# Antibody replacements at the surface of an SCP2 domain

The target was an SCP2 domain-containing protein from Triparma, possibly represented here by a single domain. Its site combined a hydrophobic patch of phenylalanine, isoleucine and methionine side chains with a lysine- and arginine-rich border.

Target sequence: MSNVDAIFLKIKEALISSNGAKLTRKFPGSCKFIVDCKGSTKILRISLKAKPIVVETGGDAEEKSDLVVTCSDDTFVKLFDGSLKPQQAFVKKLIKIKGKMSLAMKLQAVVKGVRMYGTRAKL

Starting antibody Fv: VH: QVQLVQSGAEVKKPGSSVKVSCKASGGTFSSHFISWVRQAPGQGLEWMGGIFPAWGIINYAQKFQGRVTITADESTSTAYMELSSLRSEDTAVYYCARQGTDDSDKEFWGQGTLVTVSS VL: DIQMTQSPSSLSASVGDRVTITCRASQSVDRLLNWYQQKPGKAPKLLIYAADALESGVPSRFSGSGSGTDFTLTISSLQPEDFATYYCQQDDVFPFTFGQGTKVEIK

Predicted complex (target, then binder):
């Protein structure tokens, strides 16, 4: 499957695990990722506001989130493999941000938390 | 260890300006939100504004809009707050604070800078 | 601007007491609420962020709760070093406004 789909699954696994509770304290909000996959669009919505933690693929473009992040598939992969920090991506105009900028400043914590999720499981 | 060290106390005349510096030792400012907060004698904390260079954020509380300028020099890891058209009501201790960005990164505060405005 | 109102403005308490301080926001700030401690002549110290998360190095007798508009800081067993002024602050929407403070004094 696409690298974007694989990352969506990894995000879901990380957020529904026991680590998800820790992330609600680092990013107490909701975020929609809109990823342009070379002409098609993939959407992931997450909510870390309260129980239950929400992780859903797809959905209406008009559905509200505190933060909306728009980027290419290549940029999305780099955000979650650690080669690009969200704030660096924003300065380079590789991502668009809409919504609460106070939450945008906390986005790195979510991205790092998801990236680090599988590290302990390696043998 | 990160330390925020601010410039020394200043005594100013009404109508003048003051520029307070805040230098990070053992850390950087480029990937952090830096707040400026003041406290008049016997009063509470008052948020003045902040800067996050990597996010291109500069924001001032409306009360200070037009009189305050917040900047950062990333090469020296130093933030600055300049307040112009000083009045006696601006007598306060001025603090800088660096917000943490993730769970391995905590918040730090400078020691404070007393600015006294008297005629 | 979001107004942050603390209650009480001051209180007297003894070592070992359970102390509760409340903070009300004029509109929802979700869970983007911080608590600070300040001692005379010192910079503020962050205790709690995101309404209920303890900052590194803060004793477990401090706890926070709430979401939306109503928040509480609790000190489960007051210690001599806890006599200070406490402030809430929202960091949801600029400007990141503070409450007026609550002074905790020895009885």
């Amino acid at each position: 499957m696409s690298n974007v789909d694989a990352i969506f699954l990894k995000i879901k696994e990380a957020l529904i695990s026991s680590n998800g509770a820790k992330l609600t304290r680092k990013f107490p909000g909701s975020c929609k990722f809109i990823v342009d996959c070379k002409g098609s669009t993939k959407i992931l919505r997450i909510s870390l506001k309260a129980k239950p933690i929400v992780v859903e693929t797809g959905g209406d473009a008009e559905e509200k989130s505190d933060l909306v992040v728009t980027c290419s598939d290549d940029t999305f992969v780099k955000l979650f493999d650690g080669s690009l920090k969200p704030q660096q991506a924003f300065v380079k105009k590789l991502i668009k941000i809409k919504g609460k900028m106070s939450l945008a400043m906390k986005l790195q914590a979510v991205v790092k938390g998801v990236r680090m999720y599988g590290t302990r499981a390696k043998l | 260890q990160v330390q925020l060290v601010q410039s020394g106390a200043e005594v100013k005349k009404p109508g003048s300006s003051v520029k307070v510096s805040c230098k990070a030792s053992g850390g950087t400012f480029s990937s952090h939100f830096i707040s400026w907060v003041r406290q008049a004698p016997g009063q509470g904390l008052e948020w003045m504004g902040g800067i996050f260079p990597a996010w291109g954020i500069i924001n001032y509380a409306q009360k200070f809009q037009g009189r305050v300028t917040i900047t950062a020099d990333e090469s020296t890891s130093t933030a600055y707050m300049e307040l112009s058209s000083l009045r006696s009501e601006d007598t306060a201790v001025y603090y800088c604070a660096r917000q943490g960005t993730d769970d391995s990164d905590k918040e730090f505060w400078g020691q404070g800078t007393l600015v006294t405005v008297s005629s | 601007d979001i107004q942050m109102t603390q209650s009480p403005s001051s209180l007297s308490a003894s070592v070992g007491d359970r102390v509760t301080i409340t903070c009300r926001a004029s509109q929802s700030v979700d869970r983007l609420l911080n608590w600070y401690q300040q001692k005379p002549g010192k910079a503020p110290k962050l205790l709690i962020y995101a309404a209920d998360a303890l900052e590194s190095g803060v004793p477990s007798r401090f706890s926070g709760s709430g979401s939306g508009t109503d928040f509480t800081l609790t000190i489960s067993s007051l210690q001599p070093e806890d006599f200070a002024t406490y402030y809430c602050q929202q960091d949801d929407v600029f400007p990141f406004t503070f409450g007026q403070g609550t002074k905790v004094e020895i009885k």

Numbering is sequential along each chain. Antibody residues are marked VH or VL, and unmarked residues belong to the target. All structures and effects on binding came from computational prediction, not from measurement.

In the starting design, the first running best, VH W55 lay against the patch around F90, I97 and M105. VH D102 paired with K112, VL D91 with K106, and VL D92 with K100.

## Design 1: VH W55L, VH Q99H, VL A53S

With these three replacements the design ranked worse and was set aside. Previously, VH W55 had covered the hydrophobic patch, VH Q99 had grazed M105 and K106, and VL A53 had rested on R25. The variant could not be placed reliably on the target, so its contacts offered no explanation.

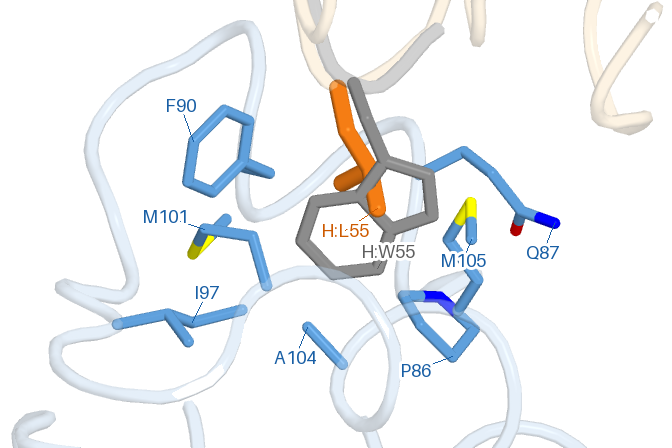
VH W55L near target F90, I97 and M105, with the old side chain gray, the new one orange and target residues blue. Throughout, dashed lines are the polar contacts of just the one model drawn; a bond that most other predictions lack is treated as absent in the text.

## Design 2: VH Q99K, VL R31Y, VL D92L

This combination brought a large predicted gain and became the running best. In CDR-L1, VL R31 had sat close to the similarly charged R25, whereas tyrosine packed against T24 and R25, plausibly relieving repulsion. In CDR-L3, VL L92 gave up the salt bridge to K100 but kept a backbone hydrogen bond to S102. VH K99 only brushed M105, while VH D103 gained a salt bridge to K26.

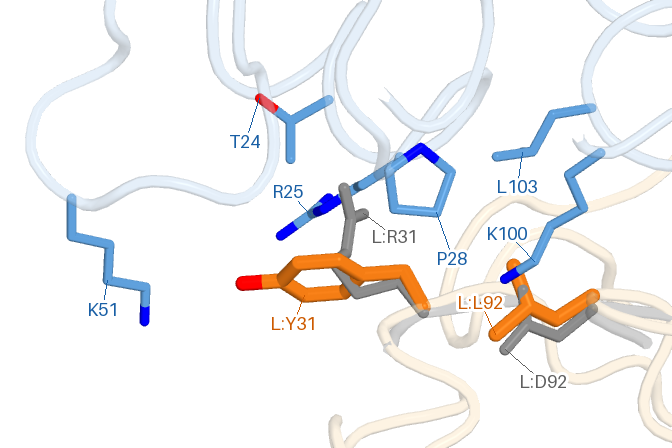
VL R31Y and VL D92L near target R25, P28 and K100, with the old antibody superimposed on the new pose.

## Design 3: VL Y31R, VL L92D

Reversing both VL replacements caused a large predicted loss, and design 2 remained the running best. No dependable pose emerged. Because VH K99 was still present, it was evidently insufficient alone: the earlier gain needed VL Y31, VL L92 or both.

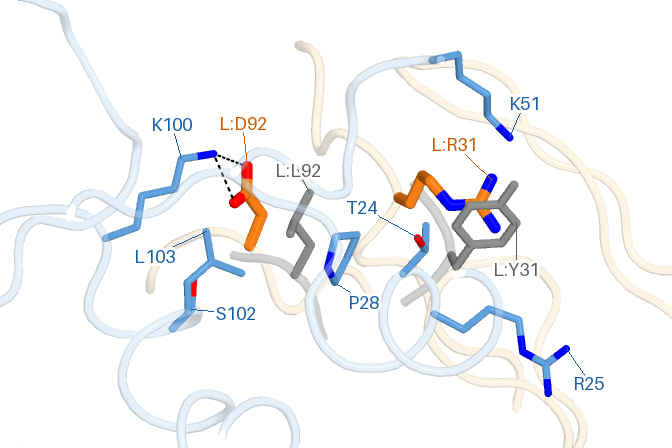
VL Y31R and VL L92D beside target R25, P28 and K100.

## Design 4: VH S31D, VH W55L

The modelled interface deteriorated sharply with this pair, which was discarded. Leucine at VH 55, in CDR-H2, still reached F90, I97 and A104 but no longer packed against P86, Q87, I95, M101 or M105. VH D31, like the serine before it, hardly engaged the target, and VH S104 lost its hydrogen bond to K112. Both designs containing VH L55 had ranked worse, suggesting that leucine was too small for the patch, although it was never tested alone.

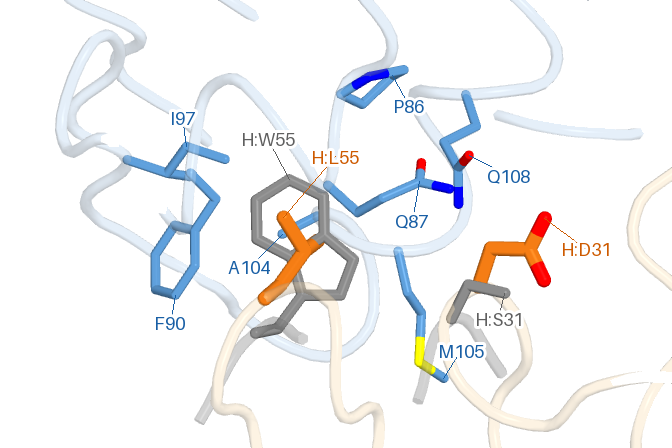
VH W55L and VH S31D near target Q87, F90, M105 and Q108.

## Design 5: VH W55Y, VH S104A

These replacements left the ranking essentially unchanged and were not retained. Tyrosine preserved much of the tryptophan's packing and added hydrogen bonds to the backbone of Q87 and A104. Alanine at VH 104 lacked the hydroxyl that had bonded to K112, but VH D103 formed a salt bridge to that lysine, perhaps compensating.

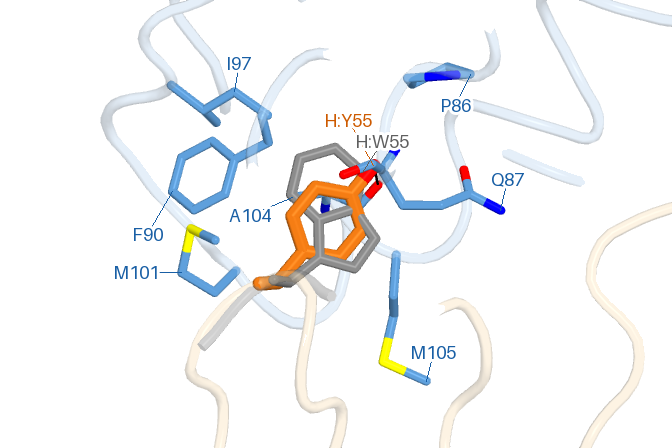
VH W55Y among target Q87, F90, I97, A104 and M105.

## Design 6: VL L32Q, VL V93D

The design carrying this pair ranked far better and became the running best. VL L32 had simply packed against P28 and K106; glutamine kept the P28 contact and hydrogen-bonded to K106 and the backbone of R25. At VL 93, aspartate turned a packing contact with K100 into a salt bridge. Both replacements offered polar partners to a basic surface, but their contributions could not be separated.

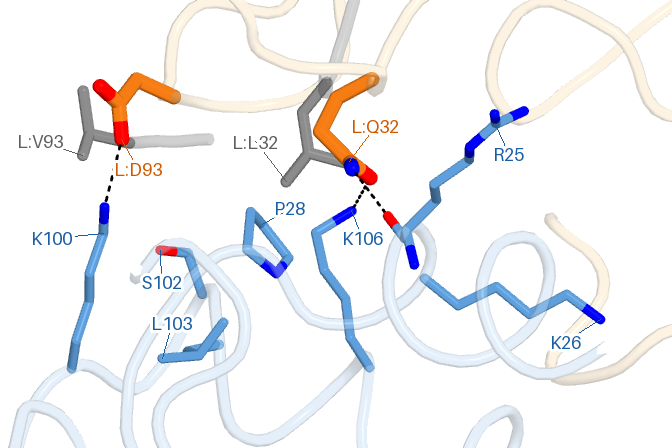
VL L32Q and VL V93D near target R25, P28, K100 and K106.

## Design 7: VH S31T, VL L92N

A large predicted loss followed these replacements, so design 6 stood. In CDR-H1, VH T31 still touched Q87 but lacked the backbone hydrogen bond made by serine. VL L92 had packed against P28, which asparagine scarcely reached, and VH T101 lost its contacts with Q108 and A109. A nonpolar side chain may have suited the proline ring better, though either replacement could have been responsible.

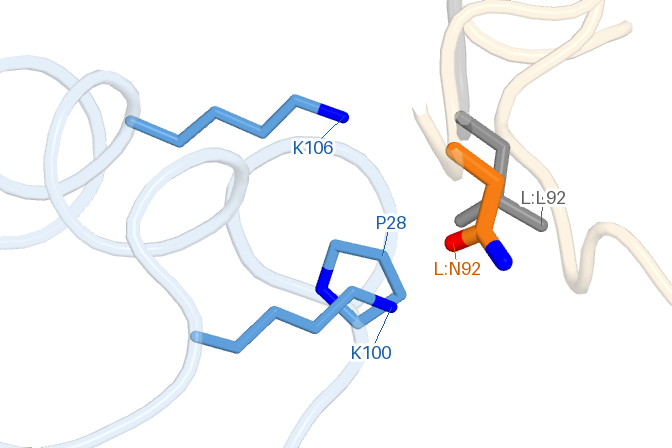
VL L92N near target P28, K100 and K106.

## Design 8: VH D102S, VH D103E

Altering these CDR-H3 aspartates gave a design predicted to bind much more weakly, and it was dropped. They had formed salt bridges to K112 and K26, respectively. The antibody now adopted a different pose, with both new residues near D66. Removing one charge and lengthening the other side chain may have undermined the original arrangement.

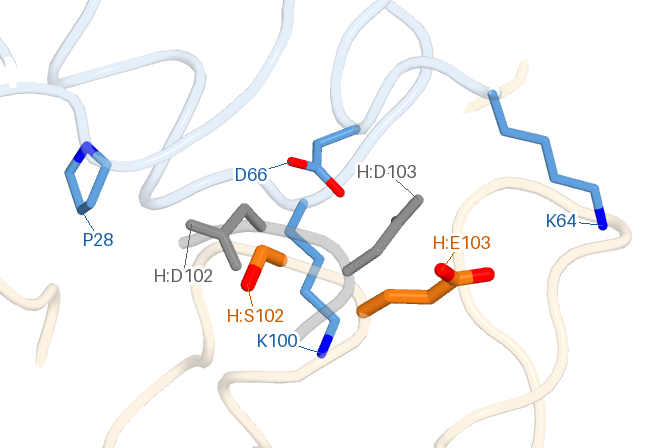
VH D102S and VH D103E near target D66 and K100, with the old antibody superimposed on the new pose.

## Design 9: VH A54S, VH I57V, VH S104A

The triple replacement ranked far worse and was not kept. VH A54 had packed against Q87, VH I57 against M101 and M105, and VH S104 had bonded to K112. The pose shifted, and none of the new residues held a consistent contact. Since VH S104A had been tolerated in design 5, the CDR-H2 replacements were the likelier cause, though the background differed.

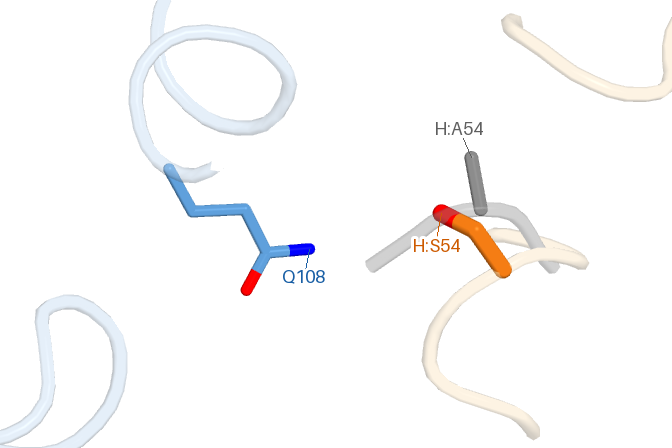
VH A54S with target Q108, the old antibody superimposed on the new pose.

## Design 10: VH W55Y, VL D30Y

The modelled interface improved with the two tyrosines, making this the running best. VH Y55 covered somewhat less of the patch than tryptophan but hydrogen-bonded to the backbone of Q87. VL D30 had packed only against P28; tyrosine also reached R25 and K49 and bonded to the backbone of L48. VL Q32 lost its bond to K106. The neutral result of design 5 pointed toward VL Y30 as the source of the gain, without isolating it.

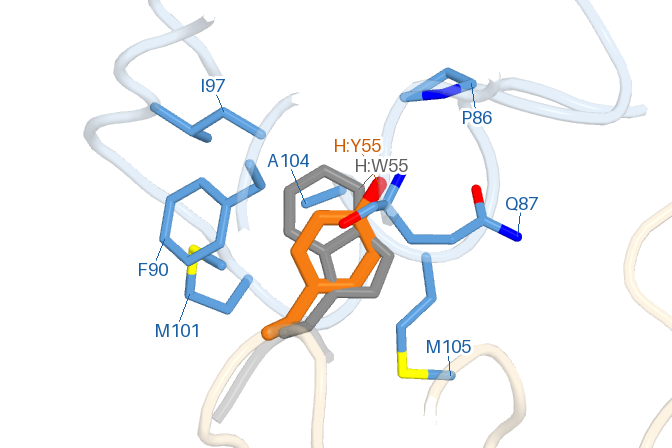
VH W55Y against target Q87, F90, I97, M101 and M105.

## Design 11: VH T101V, VL D93Q

Predicted binding was about the same after these replacements, and design 10 stayed the running best. Valine, shaped like threonine, preserved the packing on Q108 and the backbone hydrogen bond to A109. VL Q93 lost the salt bridge to K100, and VL D91 lost its own to K106. Neither bridge therefore appeared essential in this setting.

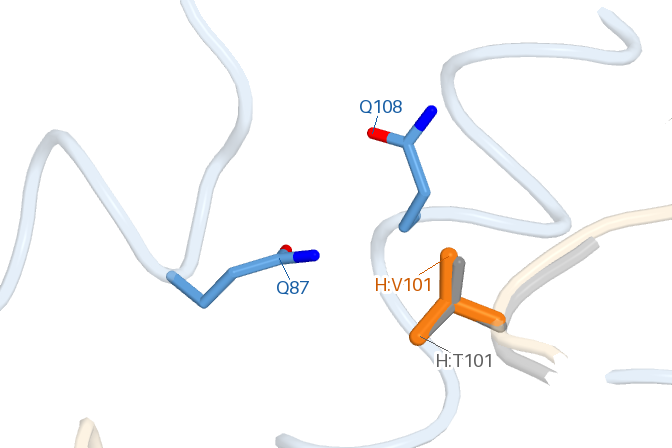
VH T101V near target Q87 and Q108.

## Design 12: VH T101N, VL D93P

Here the design ranked far worse and was rejected. In a different pose, VH N101 contacted S102 and K106 instead of Q108 and A109, while VL P93 had no lasting contact. Given design 11, the missing K100 salt bridge seemed an insufficient explanation. Proline may have distorted CDR-L3, or asparagine may have fitted poorly where a β-branched residue had served.

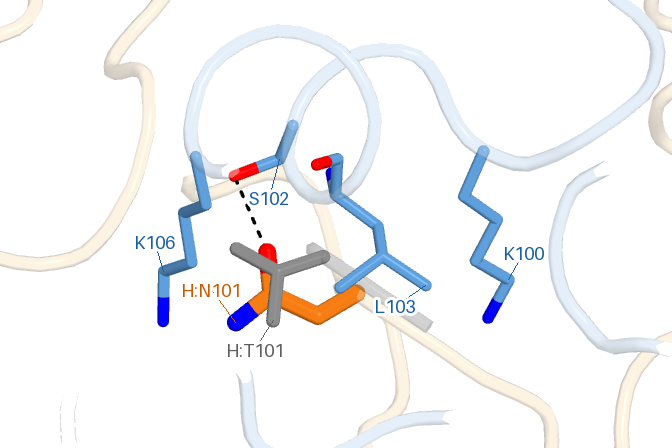
VH T101N near target S102 and K106, with the old antibody superimposed on the new pose.

## Design 13: VH F33P, VH Y55V, VL D93N

Together these replacements produced a large predicted loss, leaving design 10 in place. VH P33 lost the phenylalanine's contact with M105, and VH V55 packed only against A104 and M105. VL N93 still met K100, through a hydrogen bond. Removing aromatic rings from the hydrophobic patch was the most plausible cause.

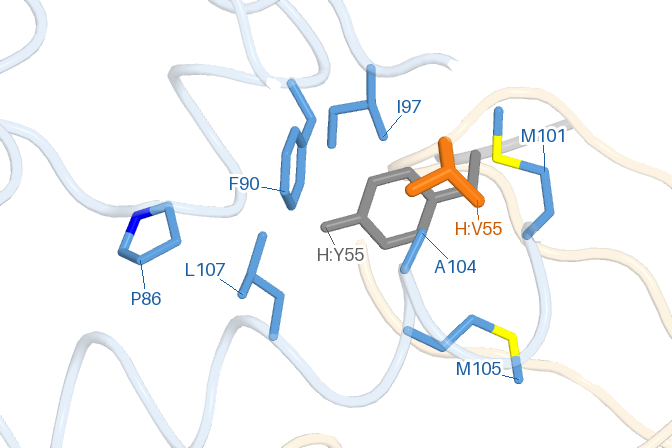
VH Y55V near target F90, I97, A104 and M105.

## Design 14: VH T101I, VL L92V

With this pair the ranking held about level, and neither replacement was carried forward. VH I101 still packed against Q108, although the backbone bond to A109 disappeared. VL V92 retained the leucine's contact with P28. Both positions seemed to accept branched nonpolar side chains of different sizes.

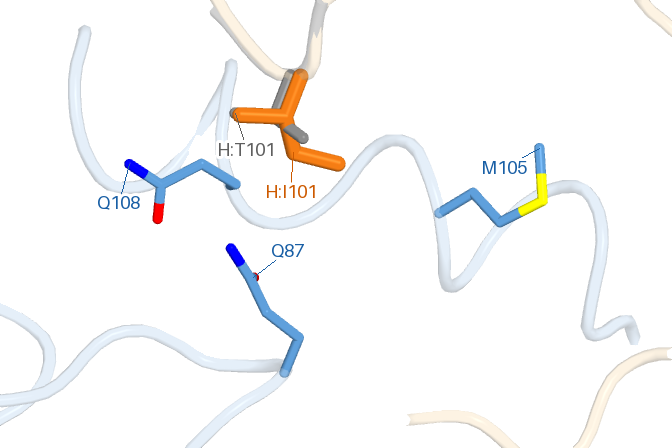
VH T101I near target Q87, M105 and Q108.

## The best design and what the target favored

Design 10 was the overall best, ranking far better than the start with a confidently modelled interface. It carried VH W55Y and Q99K, and VL D30Y, R31Y, L32Q, D92L and V93D.

Final sequence: VH: QVQLVQSGAEVKKPGSSVKVSCKASGGTFSSHFISWVRQAPGQGLEWMGGIFPAYGIINYAQKFQGRVTITADESTSTAYMELSSLRSEDTAVYYCARKGTDDSDKEFWGQGTLVTVSS VL: DIQMTQSPSSLSASVGDRVTITCRASQSVYYQLNWYQQKPGKAPKLLIYAADALESGVPSRFSGSGSGTDFTLTISSLQPEDFATYYCQQDLDFPFTFGQGTKVEIK

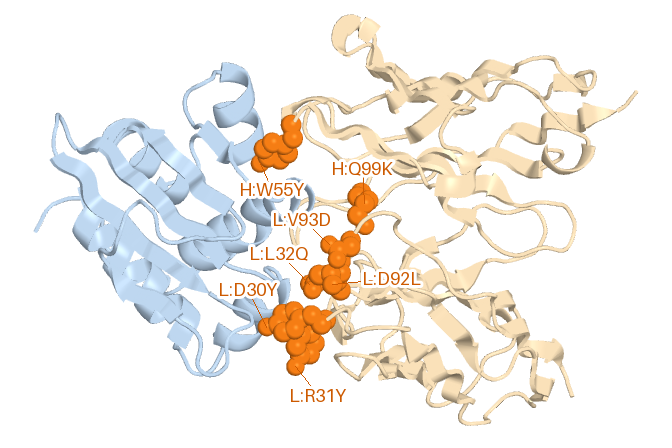
The final complex, with the target pale blue, the antibody pale orange and side chains differing from the start as orange spheres.

At the hydrophobic patch, the predictions favored tryptophan or tyrosine at VH 55, supported by VH F33, F52 and I57 around M105. In CDR-H3, they favored a β-branched residue at VH 101 against Q108, and aspartates at VH 102 and 103 facing K112 and K26.

Around R25 and P28, the preferred combination was tyrosine at VL 30 and 31, glutamine at VL 32, and leucine or valine at VL 92. Aspartate at VL 93 complemented K100, but glutamine was tolerated, so this basic border did not simply reward negative charge.

Because replacements were tested in groups, the warnings remained inferences. The predictions argued against smaller aliphatic residues at VH 55, arginine beside R25, polar residues at VL 92, proline at VH 33 or VL 93, and disturbing the CDR-H3 aspartate pair.